# Editing an antibody Fv against Hfq

The target is Hfq, an RNA-binding protein from Desulforudis audaxviator. The site lies mostly on its beta strands and extends into neighboring loops, mixing hydrophobic, polar and charged side chains.

Target sequence: MSKTQINLQDAFLNQLRKENIPVTIFLVNGFQLKGAVRGFDNFTVILESDGKQLMVYKHAISTVSPSRPVNTSATPEHRNVGQ

Starting Fv: VH: EVQLVQSGAEVKKPGASVKVSCKASGYDLSYSIMHWVRQAPGQGLEWIGYIIVSFGRATYRRKFQGRVTMTADTSTSTVYMELSSLRSEDTAVYYCARDGDSNFAFDYWGQGTLVTVSS VL: DVQVTQSPSSLSASVGDRVTITCRSSQSLNVLGLKDQLSWYLHKPGKAPQLLIYEASKRASGVPDRFSGSGSGTDFTLTISSLQPEDFATYYCQQSVTKPRTFGQGTKVEIK

Numbering runs sequentially along each chain. All structures and binding effects here are model predictions, and experiments might show something different. Each candidate is built on, and compared with, the incumbent, the best design so far.

## Candidate 1

Leucine in place of heavy-chain Ile52 (CDR-H2), together with isoleucine in place of light-chain Val97 (CDR-L3), is computed to be unfavorable. Both edits are conservative, one moving a branch point and the other adding a carbon. Neither this candidate nor the starting design is placed reliably on the target, so contacts cannot explain the result. The starting design remains the incumbent.

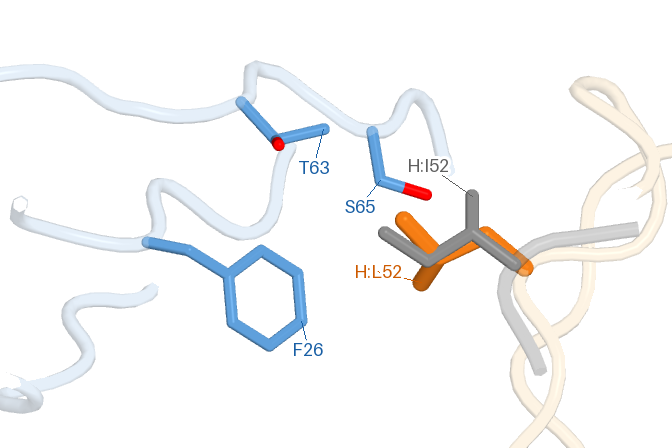
Leucine (orange) in place of heavy-chain Ile52 (gray), with target Phe26, Thr63 and Ser65 in blue. These views use one predicted model apiece and draw its polar contacts as dashes; the description keeps to bonds found in a majority of the models.

## Candidate 2

With leucine in place of heavy-chain Phe55 (CDR-H2) and phenylalanine in place of light-chain Val31 (CDR-L1), predicted binding is improved. The model now settles on a binding arrangement. Light-chain Phe31 rests against target Leu27, Phe31 and Leu33, a hydrophobic patch suited to an aromatic ring, while heavy-chain Leu55 only grazes target Thr63. The new ring looks like the larger contributor, although this pair does not separate the effects. Both edits carry forward.

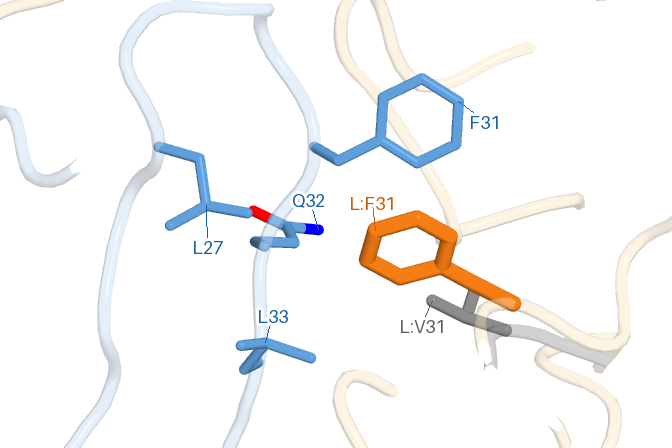
Phenylalanine in place of light-chain Val31, with target Leu27, Phe31, Gln32 and Leu33.

## Candidate 3

Asparagine in place of light-chain Lys35 (CDR-L1) leaves predicted binding about unchanged. Lysine lies against target Asp50 and hydrogen-bonds to it through the backbone, whereas asparagine uses its side-chain amide. In the heavy chain, Tyr50 gains a hydrogen bond to target Gln32 and Asp101 meets target Pro22 and Ser67, but packing with target Phe26 and a bond to target Thr63 are lost. These shifts may cancel, and the incumbent stays.

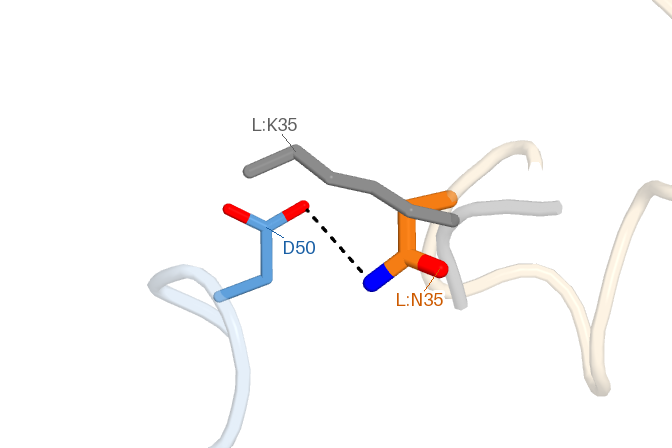
Asparagine in place of light-chain Lys35, with target Asp50.

## Candidate 4

Glycine in place of light-chain Ser96 (CDR-L3) is predicted to strengthen binding slightly. Either residue hydrogen-bonds to target Gln32 through its backbone, so the serine side chain appears dispensable. The contacts do not explain the gain, though glycine's flexibility may let the loop sit more comfortably. The edit is kept.

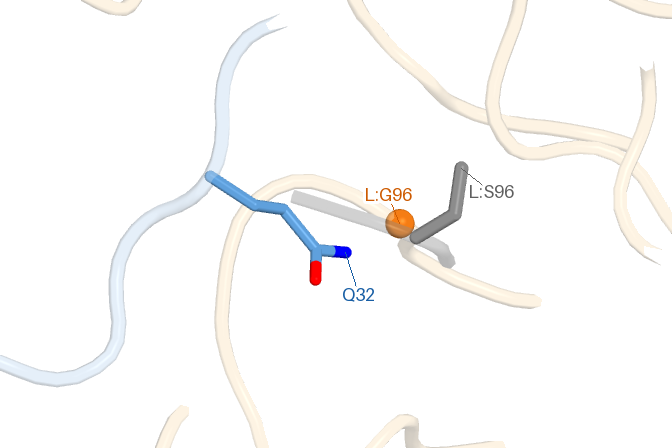
Glycine in place of light-chain Ser96, with target Gln32.

## Candidate 5

Glutamate in place of heavy-chain Asp99 (CDR-H3) makes the Fv slightly more likely to bind, by the model. Aspartate scarcely reaches target Lys34. Glutamate, one methylene longer, lies against the lysine and forms a salt bridge, so the extra reach plausibly helps. Heavy-chain Asp101 also meets target Ser67, while heavy-chain Phe104 leaves target Thr24 and light-chain Leu32 leaves target Leu54. This candidate becomes the incumbent.

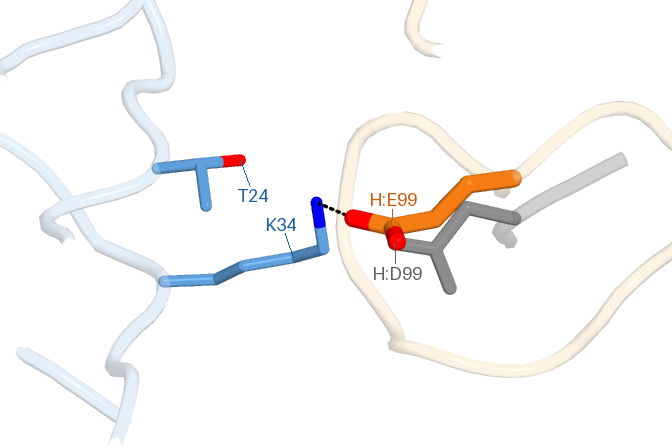
Glutamate in place of heavy-chain Asp99, with target Thr24 and Lys34.

## Candidate 6

Tryptophan in place of heavy-chain Ser102 (CDR-H3) is computed to be roughly neutral. Serine only brushes target Lys34, whereas the indole covers target Pro22, Gly35 and Ala36. Other gains include a salt bridge from light-chain Lys35 to target Asp50, but light-chain Leu34 loses its packing with target Asp50, Lys52 and Leu54. Surface buried in one area may be paid for in another. The edit is set aside.

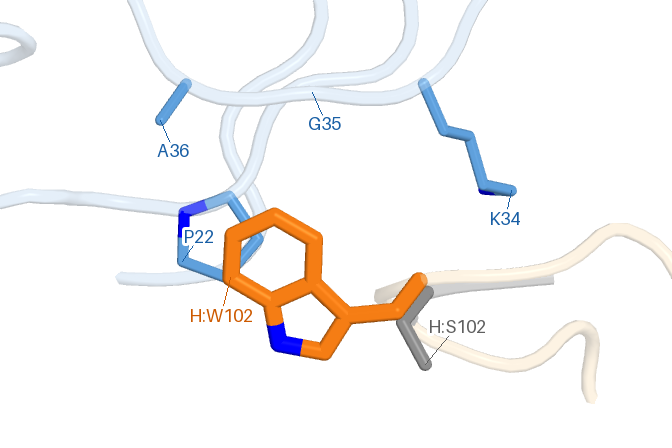
Tryptophan in place of heavy-chain Ser102, with target Pro22, Lys34, Gly35 and Ala36.

## Candidate 7

With asparagine in place of light-chain Lys35 and isoleucine in place of light-chain Val97, predicted binding is essentially unchanged. Asparagine adds a side-chain hydrogen bond to target Asp50. Isoleucine, like valine, touches target Phe31 and pairs its backbone with that of target Gln32. However, light-chain Gly96 and Lys99 lose their backbone bonds to target Gln32 and Gly30, respectively, perhaps offsetting the gain. Neither edit is retained.

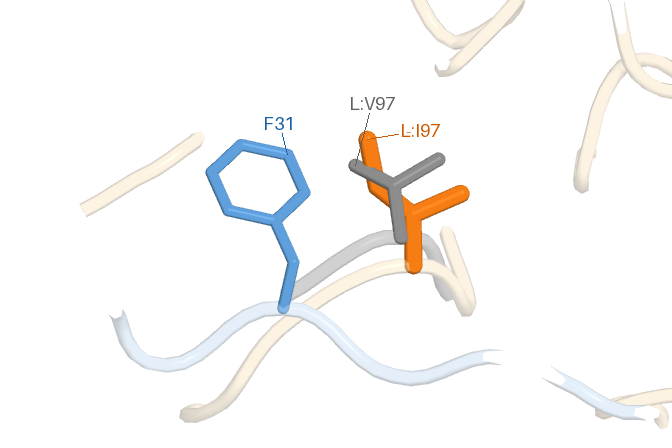
Isoleucine in place of light-chain Val97, with target Phe31.

## Candidate 8

Lysine in place of heavy-chain Arg57 (CDR-H2) and tyrosine in place of heavy-chain Asn103 (CDR-H3) are together predicted to improve binding slightly. Arginine hydrogen-bonds to target Thr63, while lysine's amino group reaches target Ser62 as well, a good match for these hydroxyl-bearing residues. Tyrosine, like asparagine, makes only marginal contact with target Lys34. The visible change is at the lysine, but either edit could be responsible. Both join the incumbent.

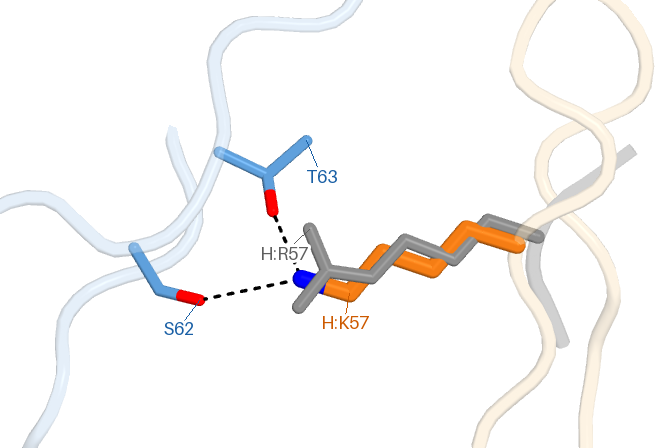
Lysine in place of heavy-chain Arg57, with target Ser62 and Thr63.

## Candidate 9

Tyrosine in place of heavy-chain Ser102, paired with serine in place of light-chain Lys35, is predicted to weaken binding. Tyrosine gains packing against target Pro22. Serine hydrogen-bonds to target Asp50 but lacks lysine's packing there, and light-chain Glu55 now sits near that same acid. Heavy-chain Tyr31 also loses contact with target Pro66. Removing a positive charge near these carboxylates may be costly, although the edits are not separated. The incumbent stands.

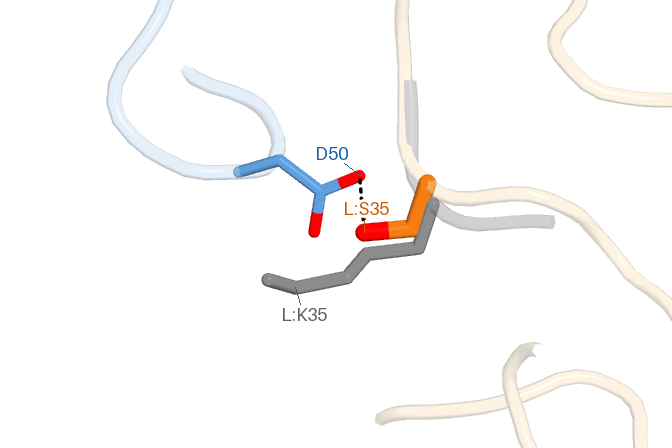
Serine in place of light-chain Lys35, with target Asp50.

## Candidate 10

Aspartate in place of heavy-chain Ser102 is computed to be slightly favorable. Both residues merely skim target Pro22 and Lys34, so no new contact accounts for the difference. Longer-range attraction between the carboxylate and the lysine is one possible reason. The aspartate carries forward.

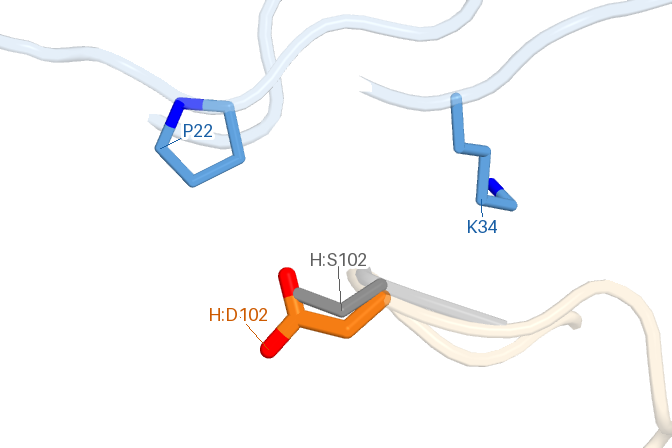
Aspartate in place of heavy-chain Ser102, with target Pro22 and Lys34.

## Candidate 11

With serine in place of heavy-chain Gly100 (CDR-H3), the Fv is about as likely to bind as before, by the model. The backbone hydrogen bond to target Lys34 persists, and the hydroxyl adds no contact. Heavy-chain Tyr31 leaves target Pro66, and target Asp50 loses its salt bridge with light-chain Lys35 as light-chain Glu55 draws near. These shifts seem to cost little here. Glycine stays.

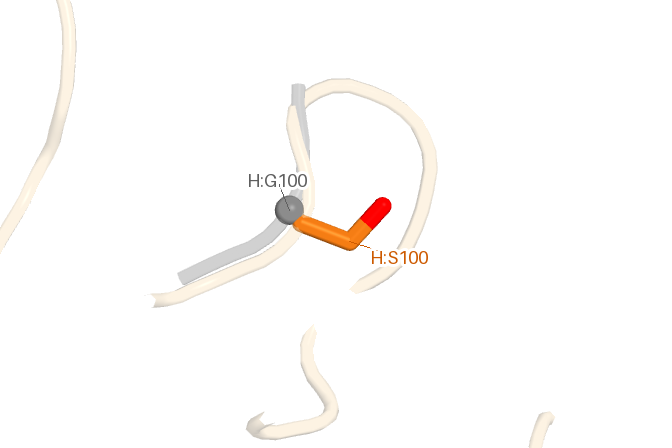
Serine in place of heavy-chain Gly100, with no target residue close enough to be drawn.

## Candidate 12

Tyrosine in place of heavy-chain Ile33 (CDR-H1) is predicted to impair binding severely. Isoleucine fits against target Thr24 and Phe26 on the strand surface, and with tyrosine the model no longer finds a dependable arrangement for the complex. The long, rigid ring probably needs more room than this position offers. The edit is dropped.

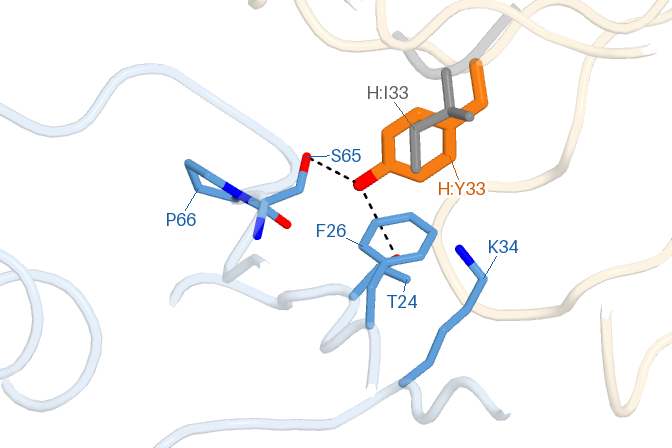
Tyrosine in place of heavy-chain Ile33, with target Thr24, Phe26, Lys34, Ser65 and Pro66.

## Candidate 13

With aspartate in place of heavy-chain Glu99 and asparagine in place of heavy-chain Tyr103, both returns to starting residues, predicted binding is reduced. Aspartate keeps the salt bridge to target Lys34 but loses the packing, suggesting that glutamate offers more than charge. Position 103 remains at the fringe of that lysine. Contacts with target Pro66 and Ser67 and the salt bridge to target Asp50 also disappear. The result agrees with candidates 5 and 8, and the incumbent holds.

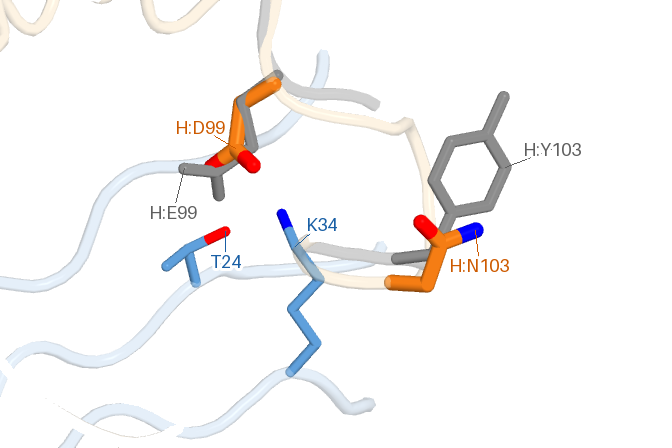
Aspartate in place of heavy-chain Glu99 and asparagine in place of heavy-chain Tyr103, with target Thr24 and Lys34.

## Candidate 14

Asparagine in place of heavy-chain Tyr103 and proline in place of light-chain Phe31 make the Fv less likely to bind, by the model. Phenylalanine spans target Leu27, Phe31 and Leu33, whereas proline only grazes target Phe31. Position 103 keeps its faint contact with target Lys34, and heavy-chain contacts with target Pro66 and Ser67 are again lost. Uncovering the hydrophobic patch is a likely cause, though the asparagine may contribute. Neither edit is kept.

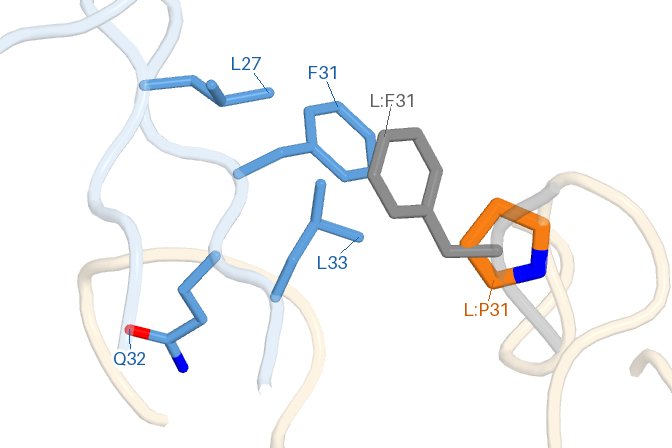
Proline in place of light-chain Phe31, with target Leu27, Phe31, Gln32 and Leu33.

## Candidate 15

Valine in place of both heavy-chain Tyr31 and heavy-chain Ile33 (CDR-H1) is computed to be unfavorable. Tyrosine lies along the target loop from Pro66 to Pro69, and valine keeps all of that stretch except Pro66. At position 33, packing against target Thr24 and Phe26 dwindles to glancing contact with target Phe26 and Ser65. The smaller side chains probably underfill the interface, in unknown shares. The incumbent is retained.

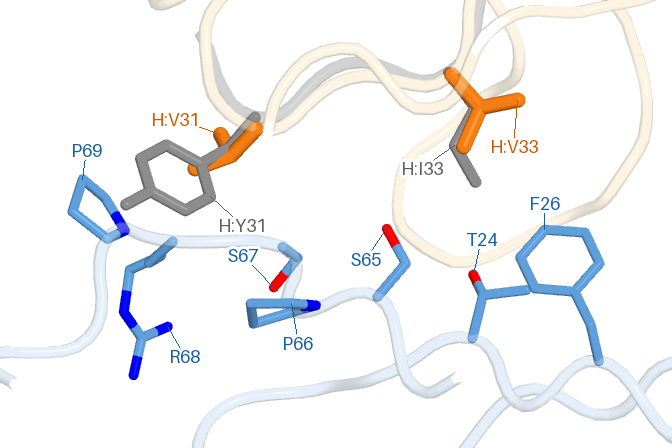
Valine in place of heavy-chain Tyr31 and Ile33, with target Thr24, Phe26 and Ser65 through Pro69.

## Candidate 16

Phenylalanine in place of heavy-chain Leu55, restoring the starting residue, leaves predicted binding about the same. The ring sits more fully against target Thr63 and Val64, but heavy-chain Tyr31 loses target Pro66 and light-chain Leu34 loses target Asp50. This tolerance points to light-chain Phe31 as the useful edit in candidate 2, although the background has changed since. Leucine stays.

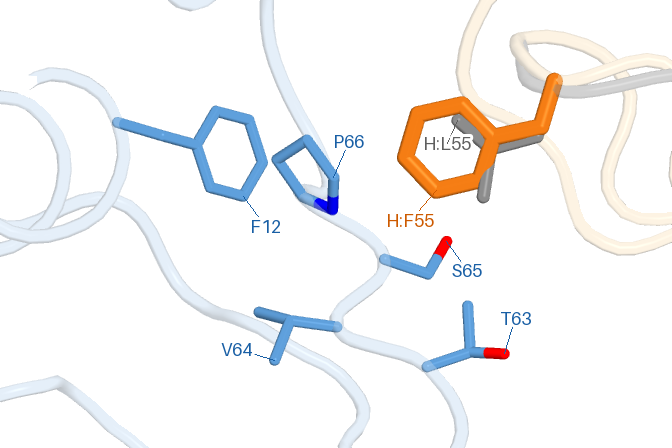
Phenylalanine in place of heavy-chain Leu55, with target Phe12 and Thr63 through Pro66.

## Candidate 17

Glutamate in place of heavy-chain Phe104 (CDR-H3) is predicted to weaken binding. The ring lies across target Gln32, Leu33 and Lys34. Glutamate hydrogen-bonds to the glutamine and still touches the lysine but gives up the leucine, and light-chain Gly96 loses its bond to target Gln32. New hydrogen bonds from heavy-chain Lys57 and Glu99 do not compensate, perhaps because burying a charge here is costly. The edit is discarded.

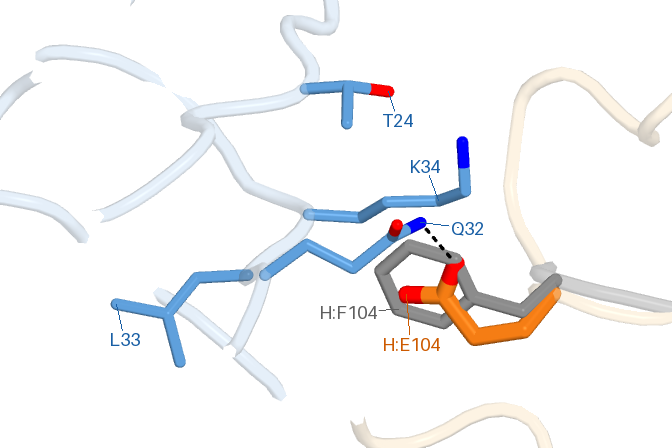
Glutamate in place of heavy-chain Phe104, with target Thr24, Gln32, Leu33 and Lys34.

## The final design

Candidate 10 is the best overall. Its heavy chain carries the new residues Leu55, Lys57, Glu99, Asp102 and Tyr103, and its light chain carries Phe31 and Gly96. Predicted binding is greatly improved over the start, with moderate confidence in the modelled interface.

Final Fv: VH: EVQLVQSGAEVKKPGASVKVSCKASGYDLSYSIMHWVRQAPGQGLEWIGYIIVSLGKATYRRKFQGRVTMTADTSTSTVYMELSSLRSEDTAVYYCAREGDDYFAFDYWGQGTLVTVSS VL: DVQVTQSPSSLSASVGDRVTITCRSSQSLNFLGLKDQLSWYLHKPGKAPQLLIYEASKRASGVPDRFSGSGSGTDFTLTISSLQPEDFATYYCQQGVTKPRTFGQGTKVEIK

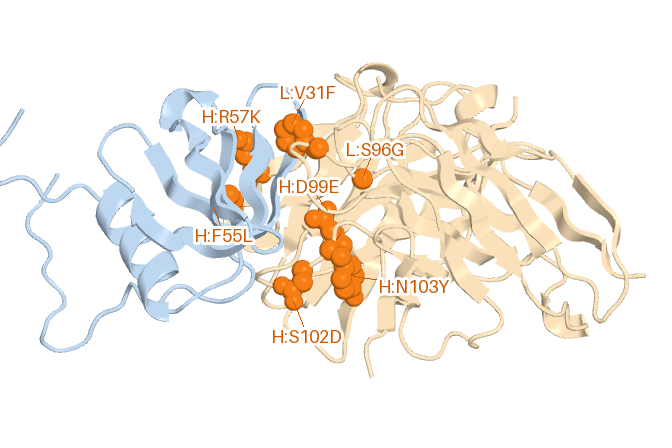
The final complex, with the target in pale blue, the binder in pale orange and side chains that differ from the start as orange spheres.

## What this target wants from a binder

The predictions favor well-fitted hydrophobic side chains on the target's strands. Light-chain Phe31 covers target Leu27, Phe31 and Leu33, and heavy-chain Phe104 crosses target Gln32 to Lys34. Heavy-chain Ile33, Tyr50 and Ile52 gather around target Phe26, while heavy-chain Tyr31 follows the target's Pro66 to Pro69 loop.

Around this core, the model favors polar partners with enough reach: heavy-chain Glu99 for target Lys34, heavy-chain Lys57 for target Thr63, and light-chain Lys35 for target Asp50, where asparagine does about as well. Backbone hydrogen bonds tie CDR-L3 to target Gly30 and Gln32, with glycine slightly preferred at light-chain position 96. At heavy-chain position 102, a small acid is slightly favored and aromatic bulk shows no benefit.

The predictions argue most strongly against tyrosine at heavy-chain position 33, and also against an acid at heavy-chain position 104. Paired edits further caution against shrinking the CDR-H1 side chains or removing the ring of light-chain Phe31. An added contact is worth weighing against whatever it displaces elsewhere in the interface.